Student: The target is a thioredoxin-type thiol-disulfide isomerase from Bacillaceae. Its site combines one face of a helix with neighbouring loops.

The target sequence is MELKKVTLEEAKEGIEQKRLYFLYLYGTNCSVCHALLPQVEDVLKDFPQITREKLNVHEIPEAAGAFSVFTIPVLLLYVNGKESIREARFVNIESFRSSLNRIVTLLD

The starting minibinder is DLYEEFKKLRREELEEIAEIGDMIAEYLEYLRDKRKKEGKKGLSKEERRILRRAKEIVYAAVAVINGVEDYKKYYNQ

Here is the predicted structure of the unmutated complex.
């Protein structure tokens, strides 16, 4: 299940309109970003209720300011428009999975 | 096996290795893209070999950090 690439406006709409919205912030030639992405995609397969999109901050530099991005990749989960998970650069994928599980369980 | 050797390292060492590999790969991909925009050939054989090794190092380091043993299935997408 691949993440859809979005513009800044589309990401803002997703945050506003979806109950569970995941955003992957990356850059064109970021090898850490590309190494981590398939692992994130595999985790998200267990959470089909989470809308998942990605945004290239090298193509859209103003997005770095909009999302307080100091290094990439950044993993964001929004719950009802509120930022609830933020992980950056060297992410522990099982910790990320555990955080998703906890949030999804609380919303049941 | 690069993954098995990296498992012997501390997290901080793996992060430093991944940073170095990422810097090398980013520069070479930038250089390739810049040359193609200028109507030139991309990377030389040696440059491509270095890029491939740098990416492999990043992927292995990230995989060890995350505990993902089957990272090679993602490497040559």

Tutor: The structures and binding outcomes here are all model predictions, so experiments might show something different.

Student: Binder Asp22 lies against target Ser31 and Val32, hydrogen bonds to that serine's backbone and forms a salt bridge with target Arg89. Does Asp22 to Val improve binding?

Tutor: No, predicted binding is worse, so Asp22 stays. Valine only grazes those residues, and its lack of a charged, hydrogen-bonding group probably explains the loss.

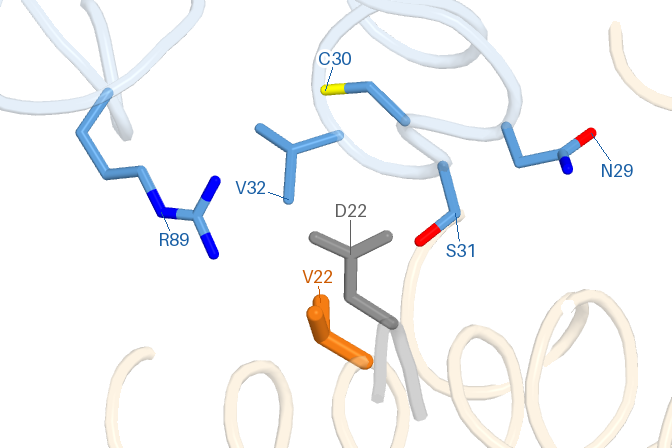
Asp22 to Val, with the old side chain gray, the new one orange, and target residues including Ser31, Val32 and Arg89 blue. Each close-up shows one of several predicted models, with close polar atoms joined by dashes; the text counts only contacts that most of the models share.

Student: Binder Glu26 rests against target Asn29. Characterise the outcome of Glu26 to Leu.

Tutor: Predicted binding is impaired, so Glu26 stays. Leucine keeps the contact, and binder Tyr59 gains a hydrogen bond to the backbone of target His34. The contacts don't explain the decline.

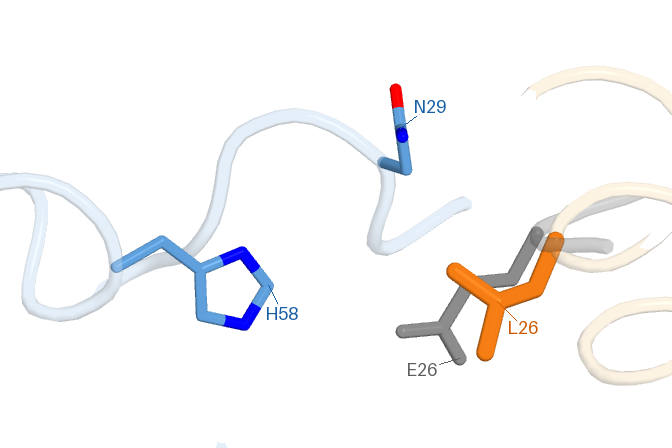
Glu26 to Leu, with target Asn29 and His58.

Student: Ala61, in the binder's third helix, has no steady contact with the target. Does the binder do better with Ala61 to Ser?

Tutor: Yes, it is predicted to bind better, and becomes the best design so far. Serine makes no lasting contact either, and binder Asn66 stops packing against target Gln39, so the interface offers no clear reason.

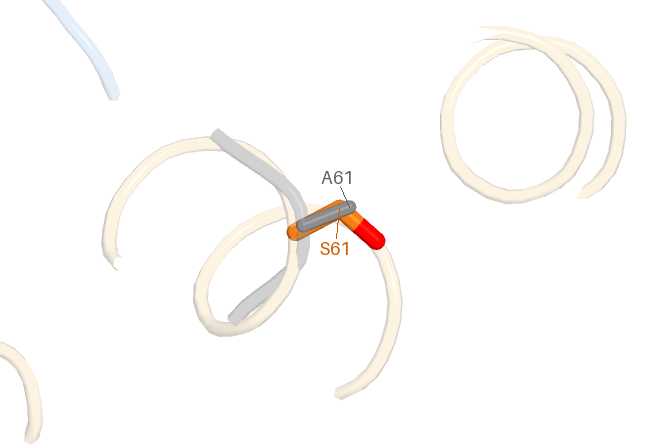
Ala61 to Ser, with no target residue near enough to draw.

Student: Binder Glu29 touches target Asn29. Could you say whether the binder attaches better after Glu29 to Tyr?

Tutor: It is expected to attach about as before, so Glu29 stays. Tyrosine touches the same residue, suggesting that this contact needs no charge.

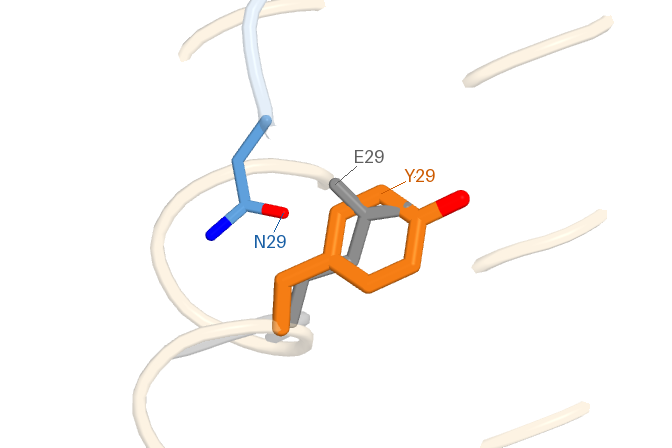
Glu29 to Tyr, with target Asn29.

Student: Binder Asp22 bonds to target Ser31 and Arg89, while binder Asp33 just brushes target Asn29. Would ordering Asp22 to Phe with Asp33 to Gln give me a better binder?

Tutor: No, a far worse one by prediction, and both are dropped. The mutant cannot be placed reliably on the target. Losing the aspartate's bonds at position 22 is a plausible cause, as with valine, but the two substitutions aren't separated.

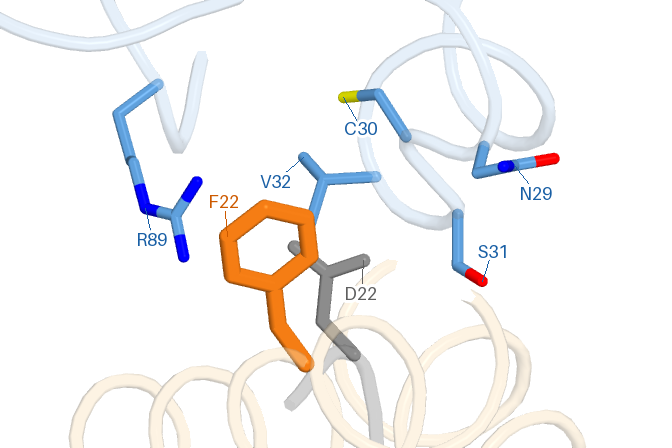
Asp22 to Phe, with target residues including Ser31, Val32 and Arg89.

Student: In the binder's tail loop, Tyr71 has no steady target contact, while Tyr74 rests on target Pro38 and hydrogen bonds to target Asp42. True or false: Tyr71 to Thr with Tyr74 to Arg would cost some binding.

Tutor: False; predicted binding is retained, though neither is adopted. Thr71 finds no stable partner, and Arg74 keeps the proline contact without the hydrogen bond, which may therefore be dispensable.

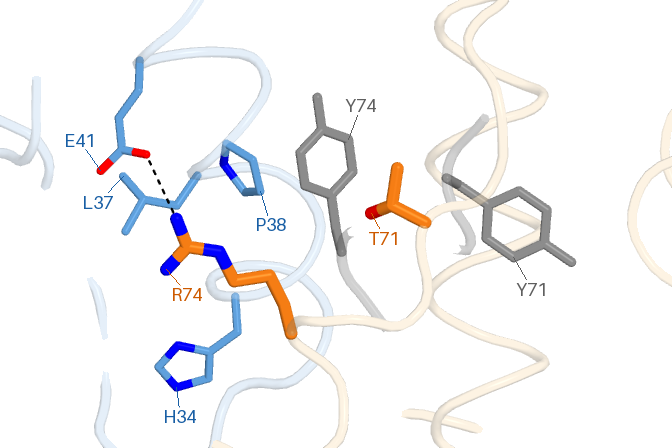
Tyr71 to Thr and Tyr74 to Arg, with the old binder overlaid on the new pose, beside target His34, Leu37, Pro38 and Glu41.

Student: Does Tyr71 to Thr alone, replacing that unengaged tyrosine, improve binding?

Tutor: No, it makes modelled binding worse and is set aside. Thr71 remains unengaged. Binder Ile65 and Asn66 gain packing against target Phe90 and Gln39 respectively, but binder Val62 leaves target Leu36, and Asn66 loses its hydrogen bonds to the backbone of target Val91 and Ile93. Those losses may outweigh the gains.

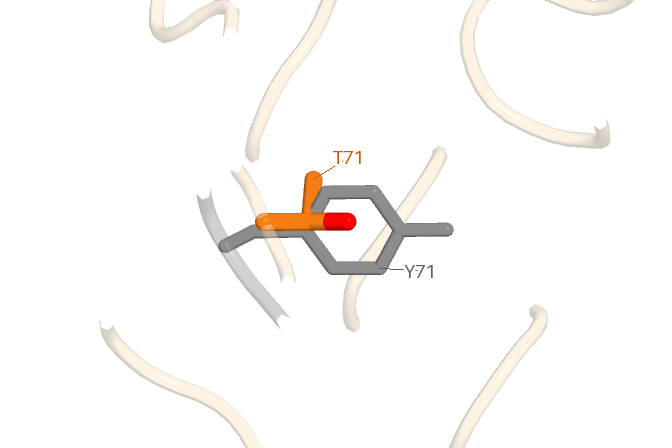
Tyr71 to Thr, with no target residue near enough to draw.

Student: Binder Glu19 forms a salt bridge with target Arg89 and lies against target Phe90. Is binding better with Glu19 to Met?

Tutor: No, it is predicted to be far worse, so Glu19 stays. No trustworthy bound arrangement emerges. Methionine cannot form a salt bridge, which suggests that the negative charge matters here.

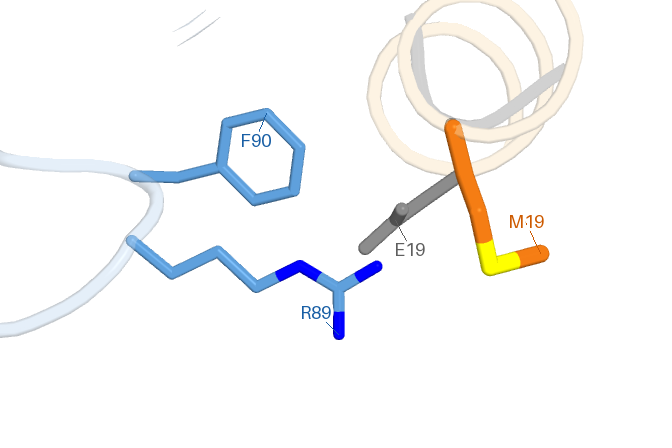
Glu19 to Met, with target Arg89 and Phe90.

Student: In the best design so far, Ile65 only skims target Phe90 and Val91. Could you say whether the binder attaches better after Ile65 to Met?

Tutor: Yes, it attaches better in the prediction, and Met65 is carried forward with Ser61. Methionine settles against target Phe90, probably because its longer, flexible chain reaches the ring more easily than branched isoleucine.

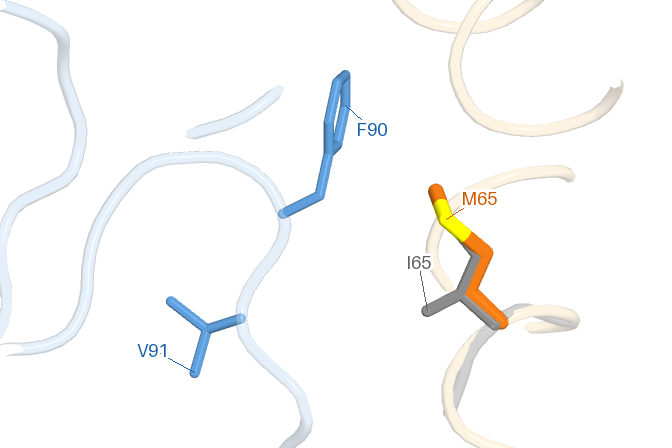
Ile65 to Met, with target Phe90 and Val91.

Student: Binder Tyr74 still contacts target Pro38 and Asp42. Would ordering Tyr74 to Arg alone give me a better binder?

Tutor: No, the prediction is an equivalent binder, so Tyr74 stays. Arginine holds no steady target contact here, implying that the tyrosine's contacts contribute little.

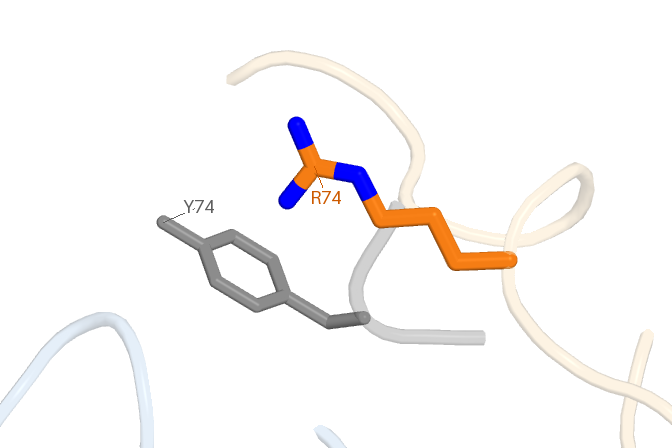
Tyr74 to Arg, with the old binder overlaid on the new pose and no target residue near enough to draw.

Student: Binder Asp22 still bonds to target Ser31 and Arg89, and binder Asp33 grazes target Asn29. True or false: Asp22 to Glu with Asp33 to Ser would cost some binding.

Tutor: False; computed binding is retained, but the pair isn't kept. Glu22 preserves the salt bridge, touches target Cys30 and Ser31, and hydrogen bonds to that serine and to the backbone of target Ser31 and Val32. Ser33 has no steady contact. Binder Asn66 regains packing against target Gln39, while binder Tyr74 loses its hydrogen bond. Keeping an acid at position 22 probably preserves what valine and phenylalanine cannot.

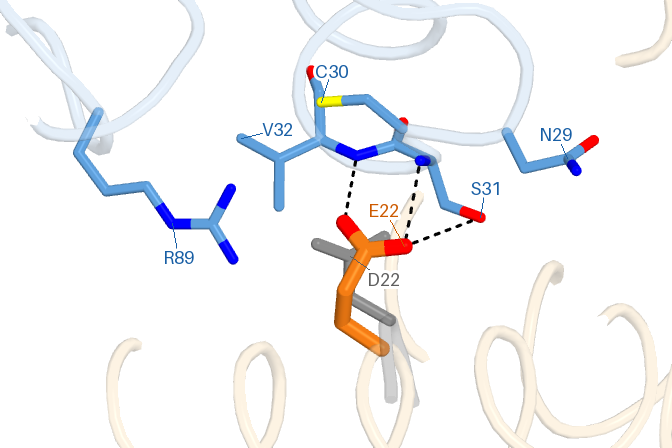
Asp22 to Glu, with target residues including Cys30, Ser31, Val32 and Arg89.

Student: Binder Val58 sits against target Ser31 and Val32, and binder Val68 against target Gln39. Characterise the outcome of Val58 to Ser with Val68 to Met.

Tutor: Predicted binding is severely impaired, so both valines stay. Ser58 hardly reaches target Ser31 and Ala35, while Met68 keeps the glutamine contact and binder Val62 gains one with target Val32. Lost nonpolar packing at position 58 may be responsible, though neither substitution is isolated.

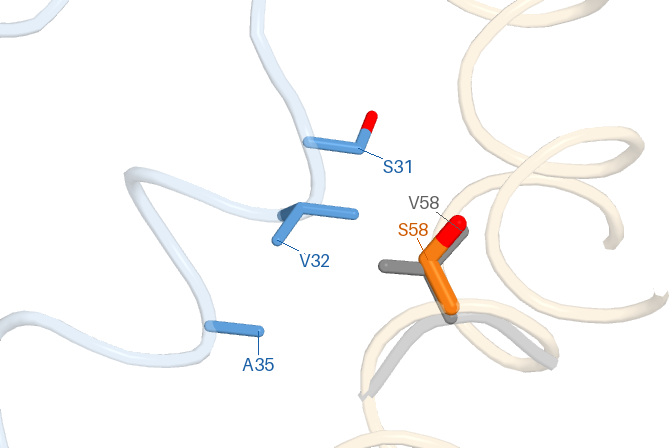
Val58 to Ser, with target Ser31, Val32 and Ala35.

Student: Binder Glu15 leans on target Phe90. Is binding better with Glu15 to Ser?

Tutor: No, it is predicted to be about the same, and Glu15 stays. Serine still touches the ring, so neither length nor charge seems essential here.

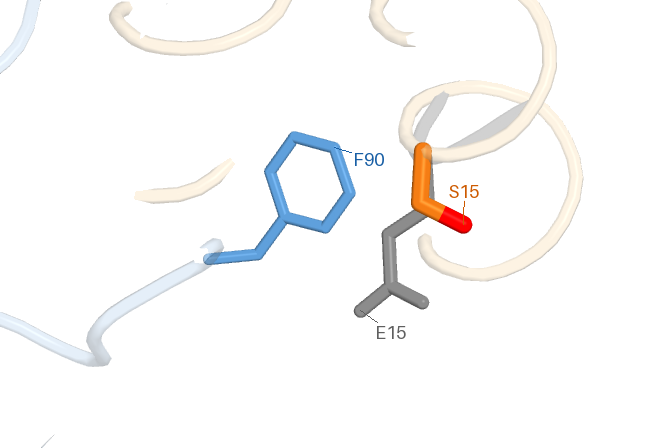
Glu15 to Ser, with target Phe90.

Student: Binder Glu19 engages target Arg89 and Phe90, while Asp70 in the binder's tail has no steady target partner. Could you say whether it attaches better after Glu19 to Asp with Asp70 to Asn?

Tutor: It is modelled to attach about as before, so neither is kept. Asp19 retains the salt bridge and ring contact, and Asn70 remains unengaged. Set beside the methionine mutant, this suggests that charge matters more than length at position 19.

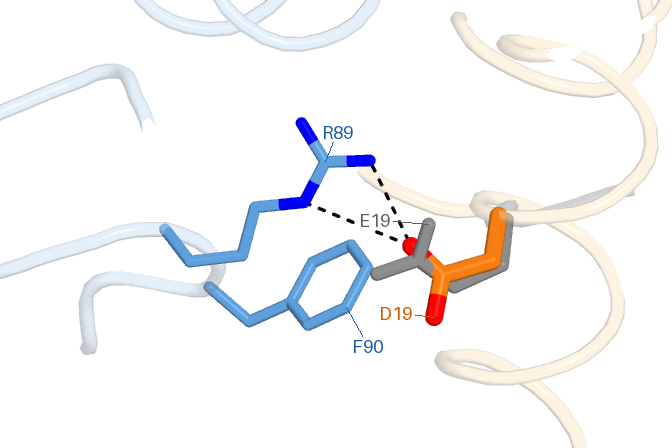
Glu19 to Asp, with target Arg89 and Phe90.

Student: Neither Tyr71 nor Gln77 in the binder's tail steadily touches the target. Would ordering Tyr71 to Thr with Gln77 to Ser give me a better binder?

Tutor: Yes, a better one by prediction, and both enter the best design so far. Thr71 now rests on target Pro38, binder Tyr74 loses its contacts with target Pro38 and Asp42, and Ser77 makes no lasting contact. The tail may sit more favorably, but neither substitution earns sole credit: Thr71 alone fares worse in the earlier design lacking Met65.

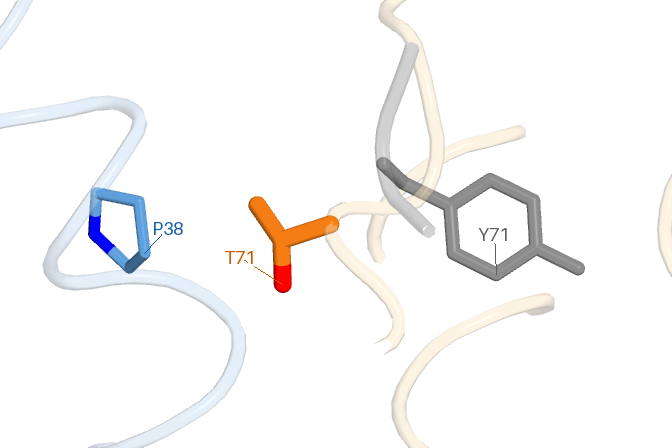
Tyr71 to Thr, with target Pro38.

Student: Val64, in the binder's third helix, lacks a steady target contact. True or false: Val64 to Ala would cost some binding.

Tutor: False; predicted binding holds level, and Val64 stays. Alanine is likewise unengaged. The backbone of binder Val62 gains a hydrogen bond to target Gln39 while binder Thr71 leaves target Pro38, changes that may offset each other.

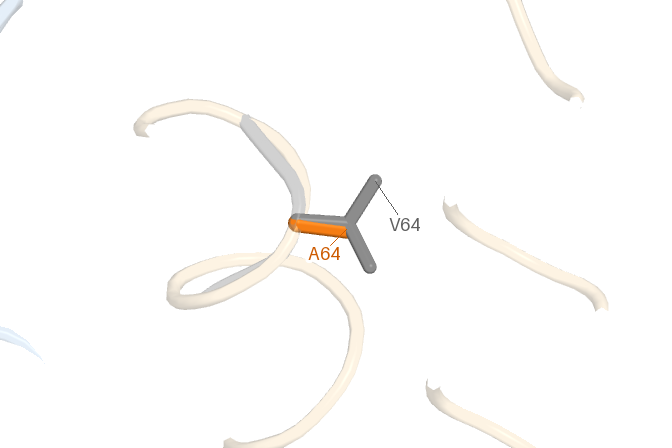
Val64 to Ala, with no target residue near enough to draw.

Student: Binder Val68, in the tail loop, lies against target Gln39. Does Val68 to Asp improve binding?

Tutor: No, it makes predicted binding far worse, so Val68 stays. Aspartate still touches the glutamine, so contacts alone don't explain it. Partly burying a charge may be costly.

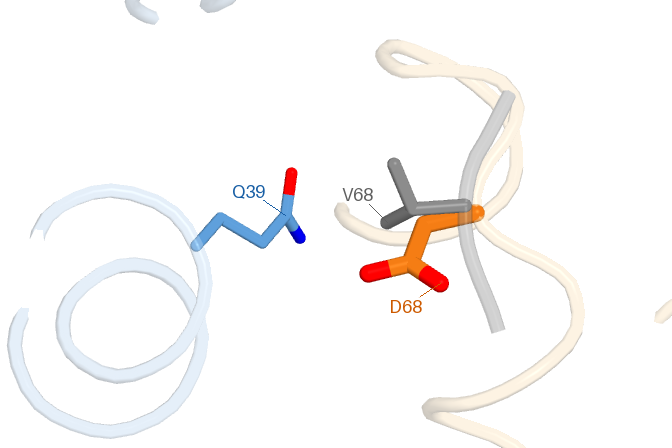
Val68 to Asp, with target Gln39.

Student: Which design is best overall?

Tutor: The one combining Ala61 to Ser, Ile65 to Met, Tyr71 to Thr and Gln77 to Ser. It is predicted to bind far better than the start, with a confidently modelled interface.

Its sequence is DLYEEFKKLRREELEEIAEIGDMIAEYLEYLRDKRKKEGKKGLSKEERRILRRAKEIVYASVAVMNGVEDTKKYYNS

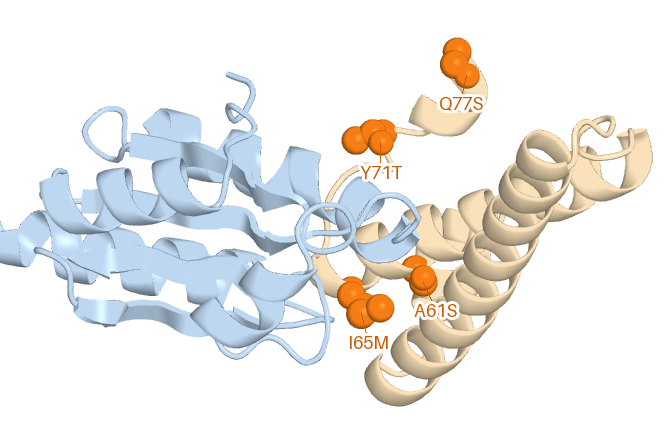
The final complex, with the target pale blue, the binder pale orange and the substituted side chains as orange spheres.

Student: What does this target want from a binder?

Tutor: The predictions favor acids at binder positions 19 and 22, both pairing with target Arg89, with the latter also bonding to the backbone of target Ser31. They favor methionine at binder position 65 against target Phe90. Binder valines 58, 62 and 68 line the target's helix, while binder Asn66 and Arg11 hydrogen bond to its backbone, though positions 11, 62 and 66 are never varied. Binder Ser61, and Thr71 together with Ser77, are favored for less clear reasons, and positions 15, 29, 64 and 74 tolerate the substitutions tried.

The predictions argue against nonpolar replacements for the binder's acids at 19, 22 and 26, against aspartate at 68, and against combining serine at 58 with methionine at 68.